The target is 8-oxo-dGTP diphosphatase from Pseudomonadota.

Target sequence: MIVVCGIVRKNSGLIICRRKKKPYESYWEFPGGKLEKGETKRQCLNRELGEELDIRVSIDRFFTVVSHNYDGVNIHLFCYLCSYLRGTIRLTEHQSFAVIRYSELLRFKLLEGNVKIAKKLKYLKFIN

Starting binder sequence: QSEFIEEFMELMEMALIAGNPSPKAARKLRSLFEKFKNATSEEDYYNVLAEAASIFDEALEKQ

All structures and binding effects described here are computed, and none has been measured.

## Variant 1

What happens when the starting binder takes two replacements, isoleucine 17 to tryptophan and alanine 53 to glutamine?

Prediction: Binding is predicted to be greatly impaired. Originally, Ile17 only grazes the target's Tyr123, and Ala53, in binder helix 3, rests against the target's Val65. Both new side chains are larger and may crowd the interface, but no reliable complex emerges to show this. The starting design remains the running best.

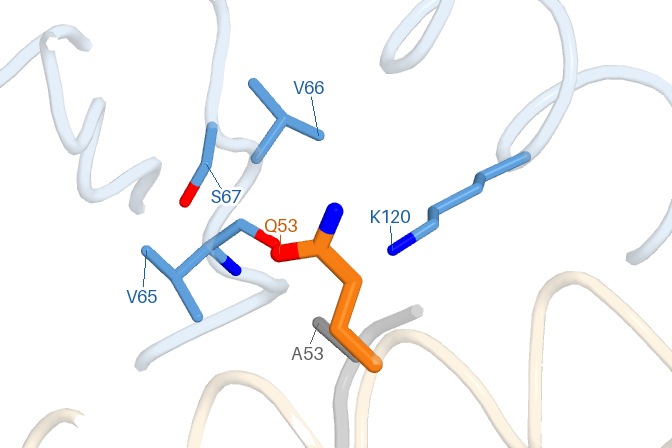
Alanine 53 to glutamine near the target's Val65 and Lys120, with the old side chain gray, the new one orange and target residues blue. Here and below, any dashes link polar atoms that lie close in one sampled model; the description keeps to bonds found in a majority of the models.

## Variant 2

How does the binder fare with glutamate 10 to tyrosine, tyrosine 46 to histidine and alanine 53 to leucine?

Prediction: It scores far below the running best, and its placement is uncertain. The replacements remove Glu10's salt bridge to the target's Arg61, shrink the ring lying against the target's Ile2, His76 and Phe78, and again enlarge position 53. Any of these could be responsible.

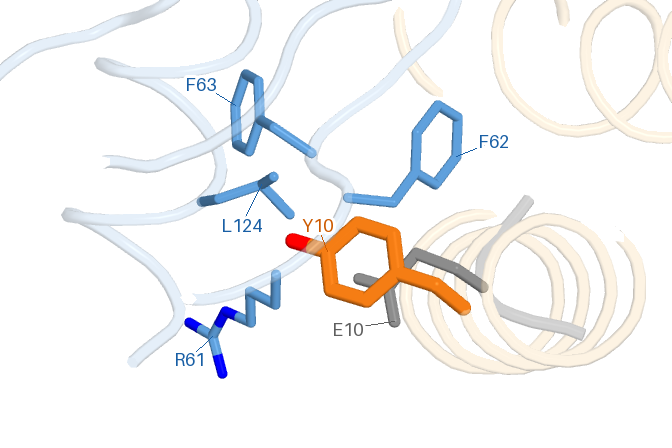
Glutamate 10 to tyrosine, with the target's Arg61, Phe62 and Phe63.

## Variant 3

What follows from changing the binder's glutamate 3 to serine, glutamate 10 to glutamine and aspartate 57 to glutamine?

Prediction: The predicted effect is strongly negative. The original residues form salt bridges with the target's Lys41, Arg61 and Lys120, respectively. Ser3 hardly reaches Lys41, Gln10 hydrogen-bonds to the target's Phe62 backbone, and Gln57 merely leans on Lys120. The binder's Glu6 also loses its bridge to Arg42. Neutral side chains seem poor partners for this positively charged surface.

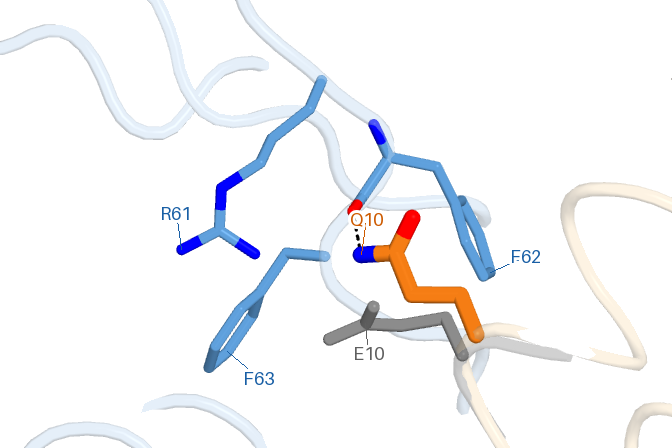
Glutamate 10 to glutamine beside the target's Arg61, Phe62 and Phe63.

## Variant 4

What is the effect of glutamate 7 to aspartate together with tyrosine 46 to tryptophan in the binder?

Prediction: This variant is expected to be a weaker binder. Asp7 keeps the salt bridge to the target's Lys41 and hydrogen bond to Tyr80, adding a bridge to Arg42 but leaving Phe78. Trp46 trades the target's His76 for Leu35. Elsewhere, the binder's Glu10 loses Arg61 and its Phe56 loses Tyr123. These losses may outweigh the gains, and the running best stands.

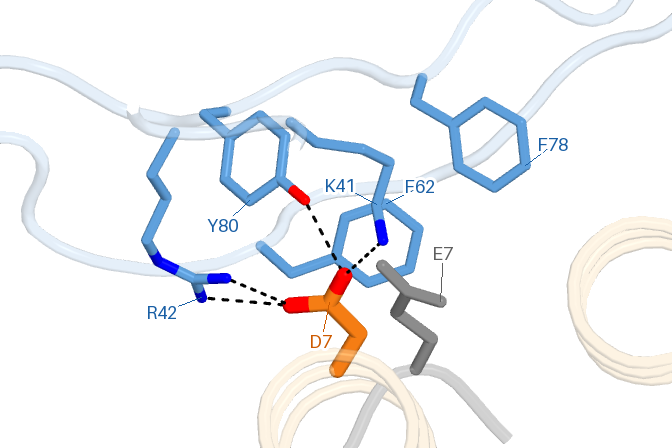
Glutamate 7 to aspartate among the target's Lys41, Arg42, Phe62, Phe78 and Tyr80.

## Variant 5

How do glutamate 7 to arginine, alanine 18 to leucine and tyrosine 46 to phenylalanine affect the binder?

Prediction: The combination is predicted to be highly deleterious, with no dependable bound structure. Arg7 puts a positive charge where glutamate paired with the target's Lys41, making repulsion plausible. The added bulk at 18, near the target's Tyr123, and the lost hydroxyl at 46 cannot be judged separately.

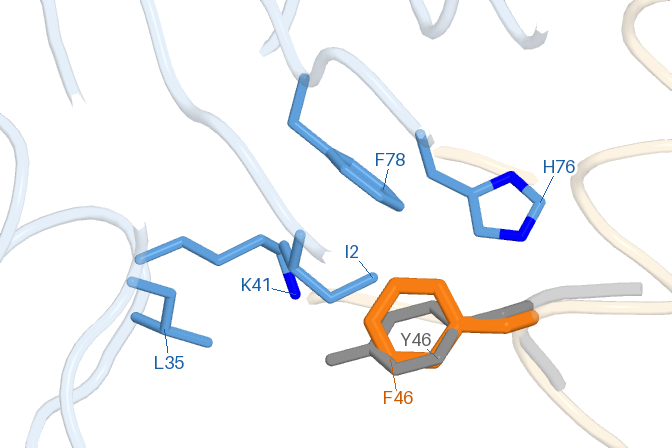
Tyrosine 46 to phenylalanine, overlaid on the earlier pose, near the target's Ile2, His76 and Phe78.

## Variant 6

What comes of the binder replacements glutamate 10 to valine and leucine 49 to phenylalanine?

Prediction: The pair is predicted to be about neutral. Val10 gives up the salt bridge to the target's Arg61 but still touches Phe62, while Phe49 meets the target's Phe78 as leucine did. That bridge may be dispensable, or the larger ring may offset its loss. Neither replacement is kept.

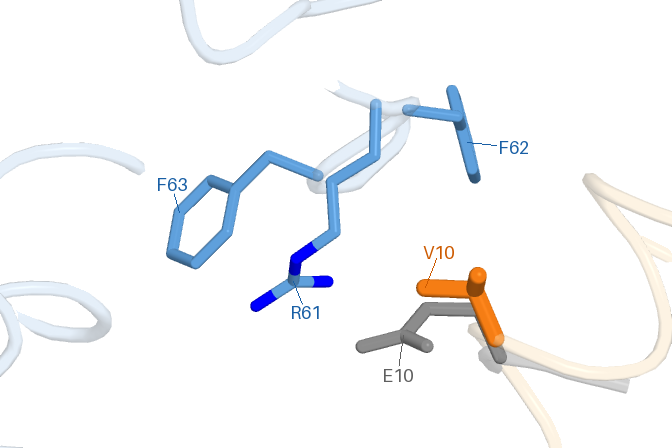
Glutamate 10 to valine next to the target's Arg61, Phe62 and Phe63.

## Variant 7

What if the binder's phenylalanine 4 goes to aspartate and phenylalanine 56 to histidine?

Prediction: A much weaker binder is expected, and the model cannot dock it convincingly. Phe56 lies against Lys120, Tyr123 and Leu124 on a target helix, a patch that the more polar histidine may suit poorly. Phe4 only brushes the target's Lys41, though replacing it could disturb the binder's own fold.

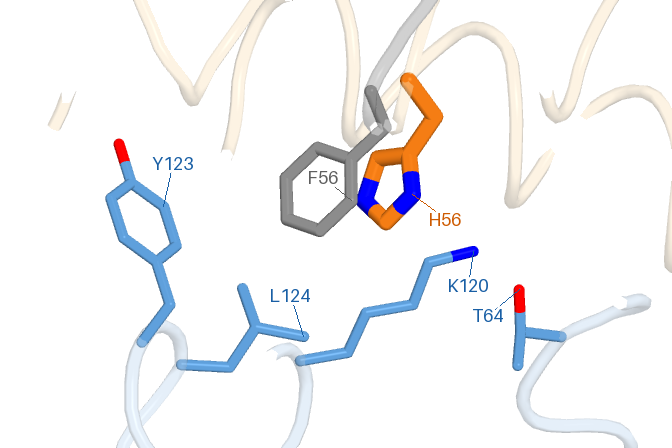
Phenylalanine 56 to histidine, overlaid on the earlier pose, by the target's Lys120, Tyr123 and Leu124.

## Variant 8

Binder helix 1 receives glutamate 3 to aspartate, glutamate 10 to asparagine and leucine 11 to histidine; what results?

Prediction: The variant scores far below the running best and finds no trustworthy position. Asp3 shortens the acid that reached the target's Lys41, Asn10 has no charge for Arg61, and His11 brings polarity where leucine covered the target's Phe62 and Val65. Their separate costs are unknown.

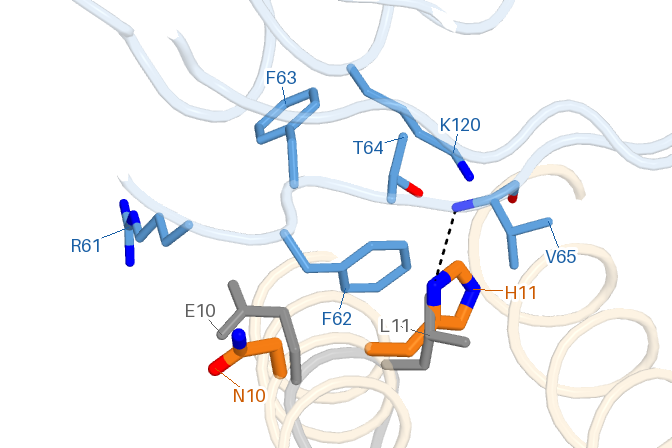
Leucine 11 to histidine and glutamate 10 to asparagine, with the target's Arg61, Phe62 and Val65.

## Variant 9

What do alanine 53 to leucine and phenylalanine 56 to tyrosine do in binder helix 3?

Prediction: They are predicted to impair binding severely, leaving the complex unresolved. Every enlargement of residue 53 has now accompanied a steep drop, which suggests little room beside the target's Val65. Tyrosine's hydroxyl near the target's Lys120, Tyr123 and Leu124 could also contribute.

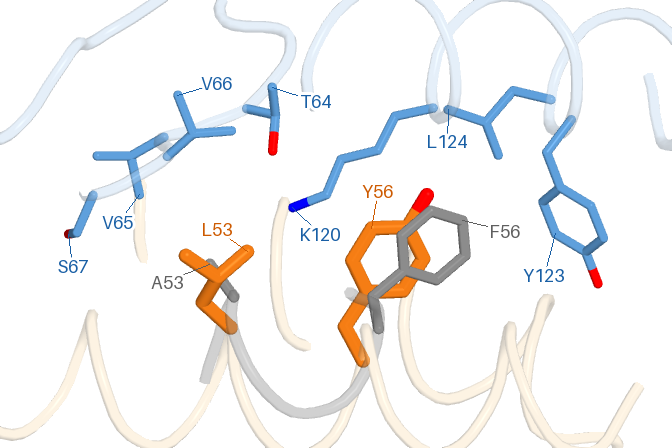
Phenylalanine 56 to tyrosine and alanine 53 to leucine, with the target's Val65, Lys120, Tyr123 and Leu124.

## Variant 10

How does the binder respond to methionine 14 to phenylalanine, aspartate 57 to phenylalanine and glutamate 61 to lysine?

Prediction: The predicted effect is negative and large. The binder settles differently, with residue 14 moving from the target's Phe63 to Arg61 and Leu124. Phe57 touches the target's Phe63 and Lys120 but forfeits the salt bridge, and Lys61 newly reaches Tyr123. The bulky rings may force the rearrangement, in which the binder's Leu11 also leaves Val65.

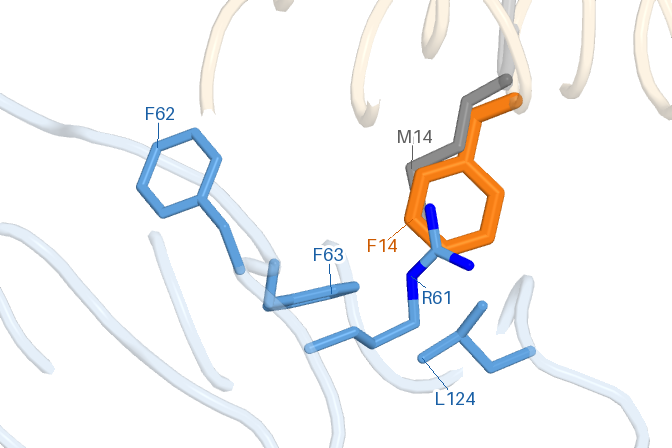
Methionine 14 to phenylalanine, with the old binder overlaid on the new pose, near the target's Arg61, Phe63 and Leu124.

## Variant 11

What happens to the binder with glutamate 7 to aspartate, methionine 14 to threonine and alanine 53 to glycine?

Prediction: It is expected to be a much stronger binder and becomes the running best, carrying all three replacements forward. Asp7 bridges both Lys41 and Arg42 of the target, and the binder's Glu3 gains Arg42 too. Thr14 hydrogen-bonds to the target's Arg61, whereas methionine lay against Phe63. Gly53 only skims the target's Val65 and Lys120.

Smaller side chains may let the helices seat better, despite the binder's Glu10 losing Arg61 and Phe62. Asp7 also appeared in the lower-scoring variant 4, so it does not guarantee a gain.

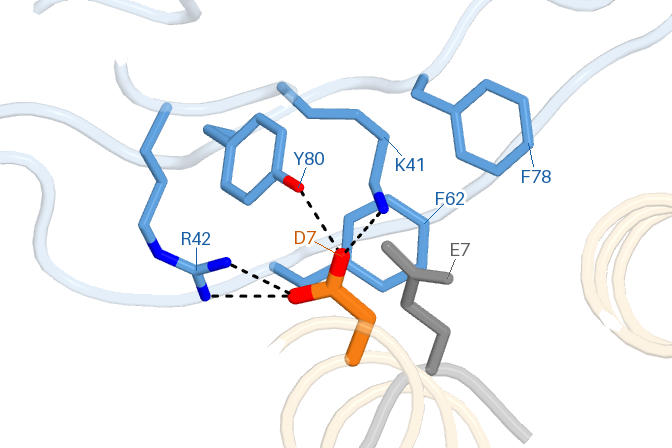
Glutamate 7 to aspartate, with the target's Lys41, Arg42, Phe62 and Tyr80.

## Variant 12

Starting from the running best, what do glutamate 3 to threonine, glutamate 6 to lysine and phenylalanine 56 to isoleucine do?

Prediction: They are predicted to be strongly deleterious. Glu3 engaged the side chains and backbones of the target's Lys41 and Arg42, and Glu6 bridged Arg42, but neither new residue holds a lasting contact. Ile56 keeps the target's Lys120 and loses Leu124. Weaker charge pairing probably explains part of the drop.

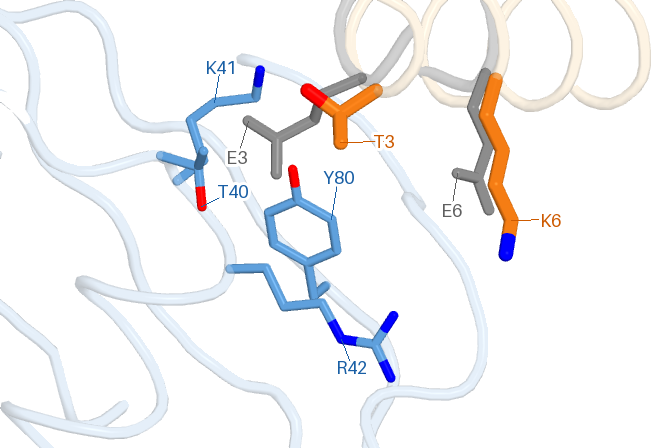
Glutamate 3 to threonine and glutamate 6 to lysine, with the target's Thr40, Lys41 and Arg42.

## Variant 13

What is the outcome of alanine 50 to glutamate and phenylalanine 56 to aspartate in the binder?

Prediction: The variant scores far below the running best. Ala50 touched the target's His76, and Glu50 hydrogen-bonds to both His76 and Ser67. Asp56, however, loses the target's Lys120 and scarcely meets Leu124, while the backbone of binder Gly19 loses its hydrogen bond to Tyr123. The new polar bonds apparently cannot make up for these losses.

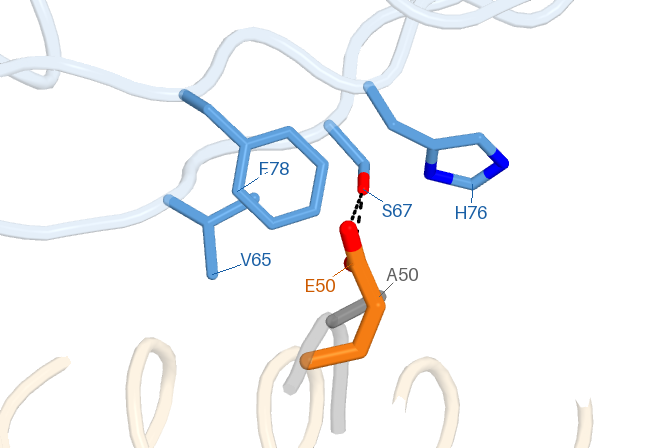
Alanine 50 to glutamate near the target's Ser67, His76 and Phe78.

## Variant 14

What results when the binder's glutamate 3 goes to threonine and aspartate 7 to valine?

Prediction: Binding is predicted to be sharply impaired, and no credible arrangement is found. Both acids paired with the target's Lys41 and Arg42, and Asp7 also hydrogen-bonded to Tyr80. Uncharged residues cannot form those salt bridges, which suggests that this cluster anchors helix 1.

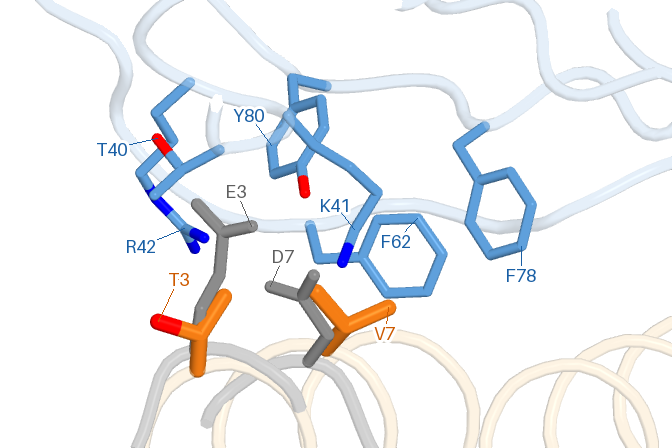
Aspartate 7 to valine and glutamate 3 to threonine, overlaid on the earlier pose, by the target's Lys41, Arg42 and Tyr80.

## Variant 15

How does the binder do with glycine 19 to phenylalanine and alanine 50 to isoleucine?

Prediction: The pair is predicted to be beneficial, and both replacements enter the running best. Phe19 sets a ring against the target's Tyr123 in place of glycine's backbone hydrogen bond. Ile50 extends alanine's contact with the target's His76 to Phe78, and the binder's Leu60 regains Lys119. Better nonpolar coverage of aromatic residues is a likely reason, though the credit cannot be divided.

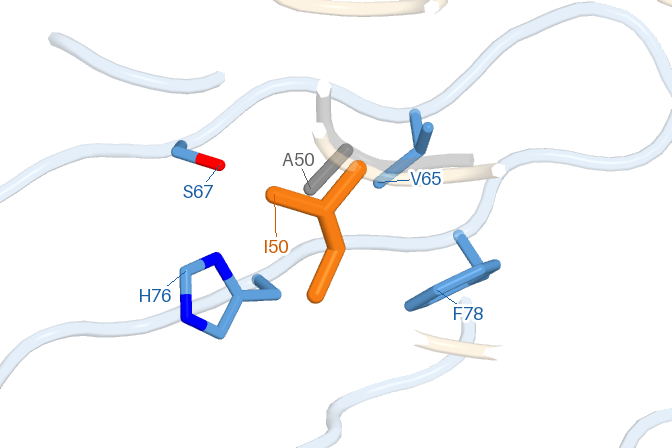
Alanine 50 to isoleucine beside the target's Val65, His76 and Phe78.

## Variant 16

What do tyrosine 46 to aspartate and phenylalanine 56 to tyrosine do to the running best?

Prediction: A far weaker binder is expected. Asp46 keeps the target's Ile2 and forms a salt bridge with Lys41, but it abandons Phe78, and the binder's Glu3 loses Lys41. The new acid may compete for that lysine. Tyr56 touches the target's Lys120 as before, so its contacts do not explain the drop.

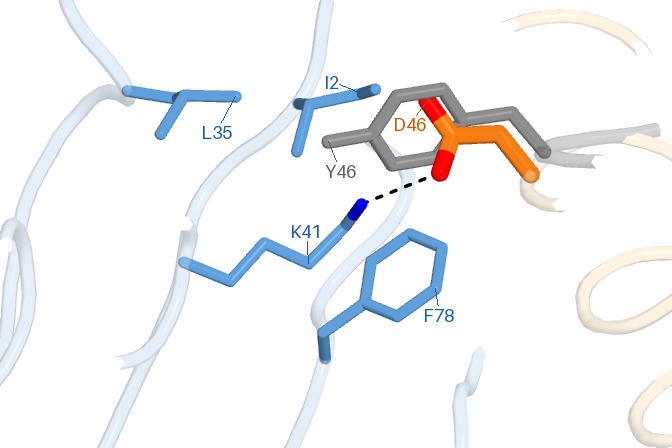
Tyrosine 46 to aspartate, with the target's Ile2, Lys41 and Phe78.

## What the target favors

The overall best is variant 15, which scores far above the starting design and has a confidently modelled interface. It carries Asp7, Thr14, Phe19, Ile50 and Gly53.

Final binder sequence: QSEFIEDFMELMETALIAFNPSPKAARKLRSLFEKFKNATSEEDYYNVLIEAGSIFDEALEKQ

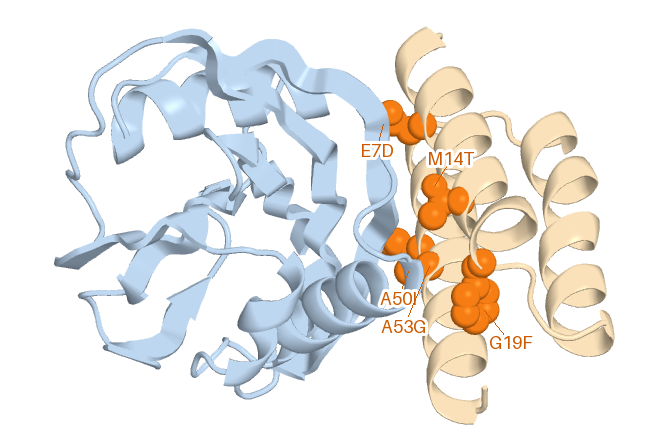
The final complex, with the target pale blue, the binder pale orange and side chains that differ from the start as orange spheres.

The predictions favor acids at binder positions 3, 6 and 7, facing the target's Lys41 and Arg42, and at 57, facing Lys120. The small, polar Thr14 suits the target's Arg61, which the binder's Glu13 also bridges. Position 10 seems more tolerant.

Nonpolar contacts carry the rest. The binder's Leu11 meets the target's Phe62, while its Tyr46, Leu49 and Ile50 gather around Phe78. Its Phe19, Phe56 and Leu60 cover the target helix bearing Lys120 and Tyr123.

The predictions argue against removing or reversing the charges facing Lys41 and Arg42, enlarging binder position 53, or replacing Tyr46 or Phe56. Because replacements always came in groups, these preferences are inferred from patterns across variants.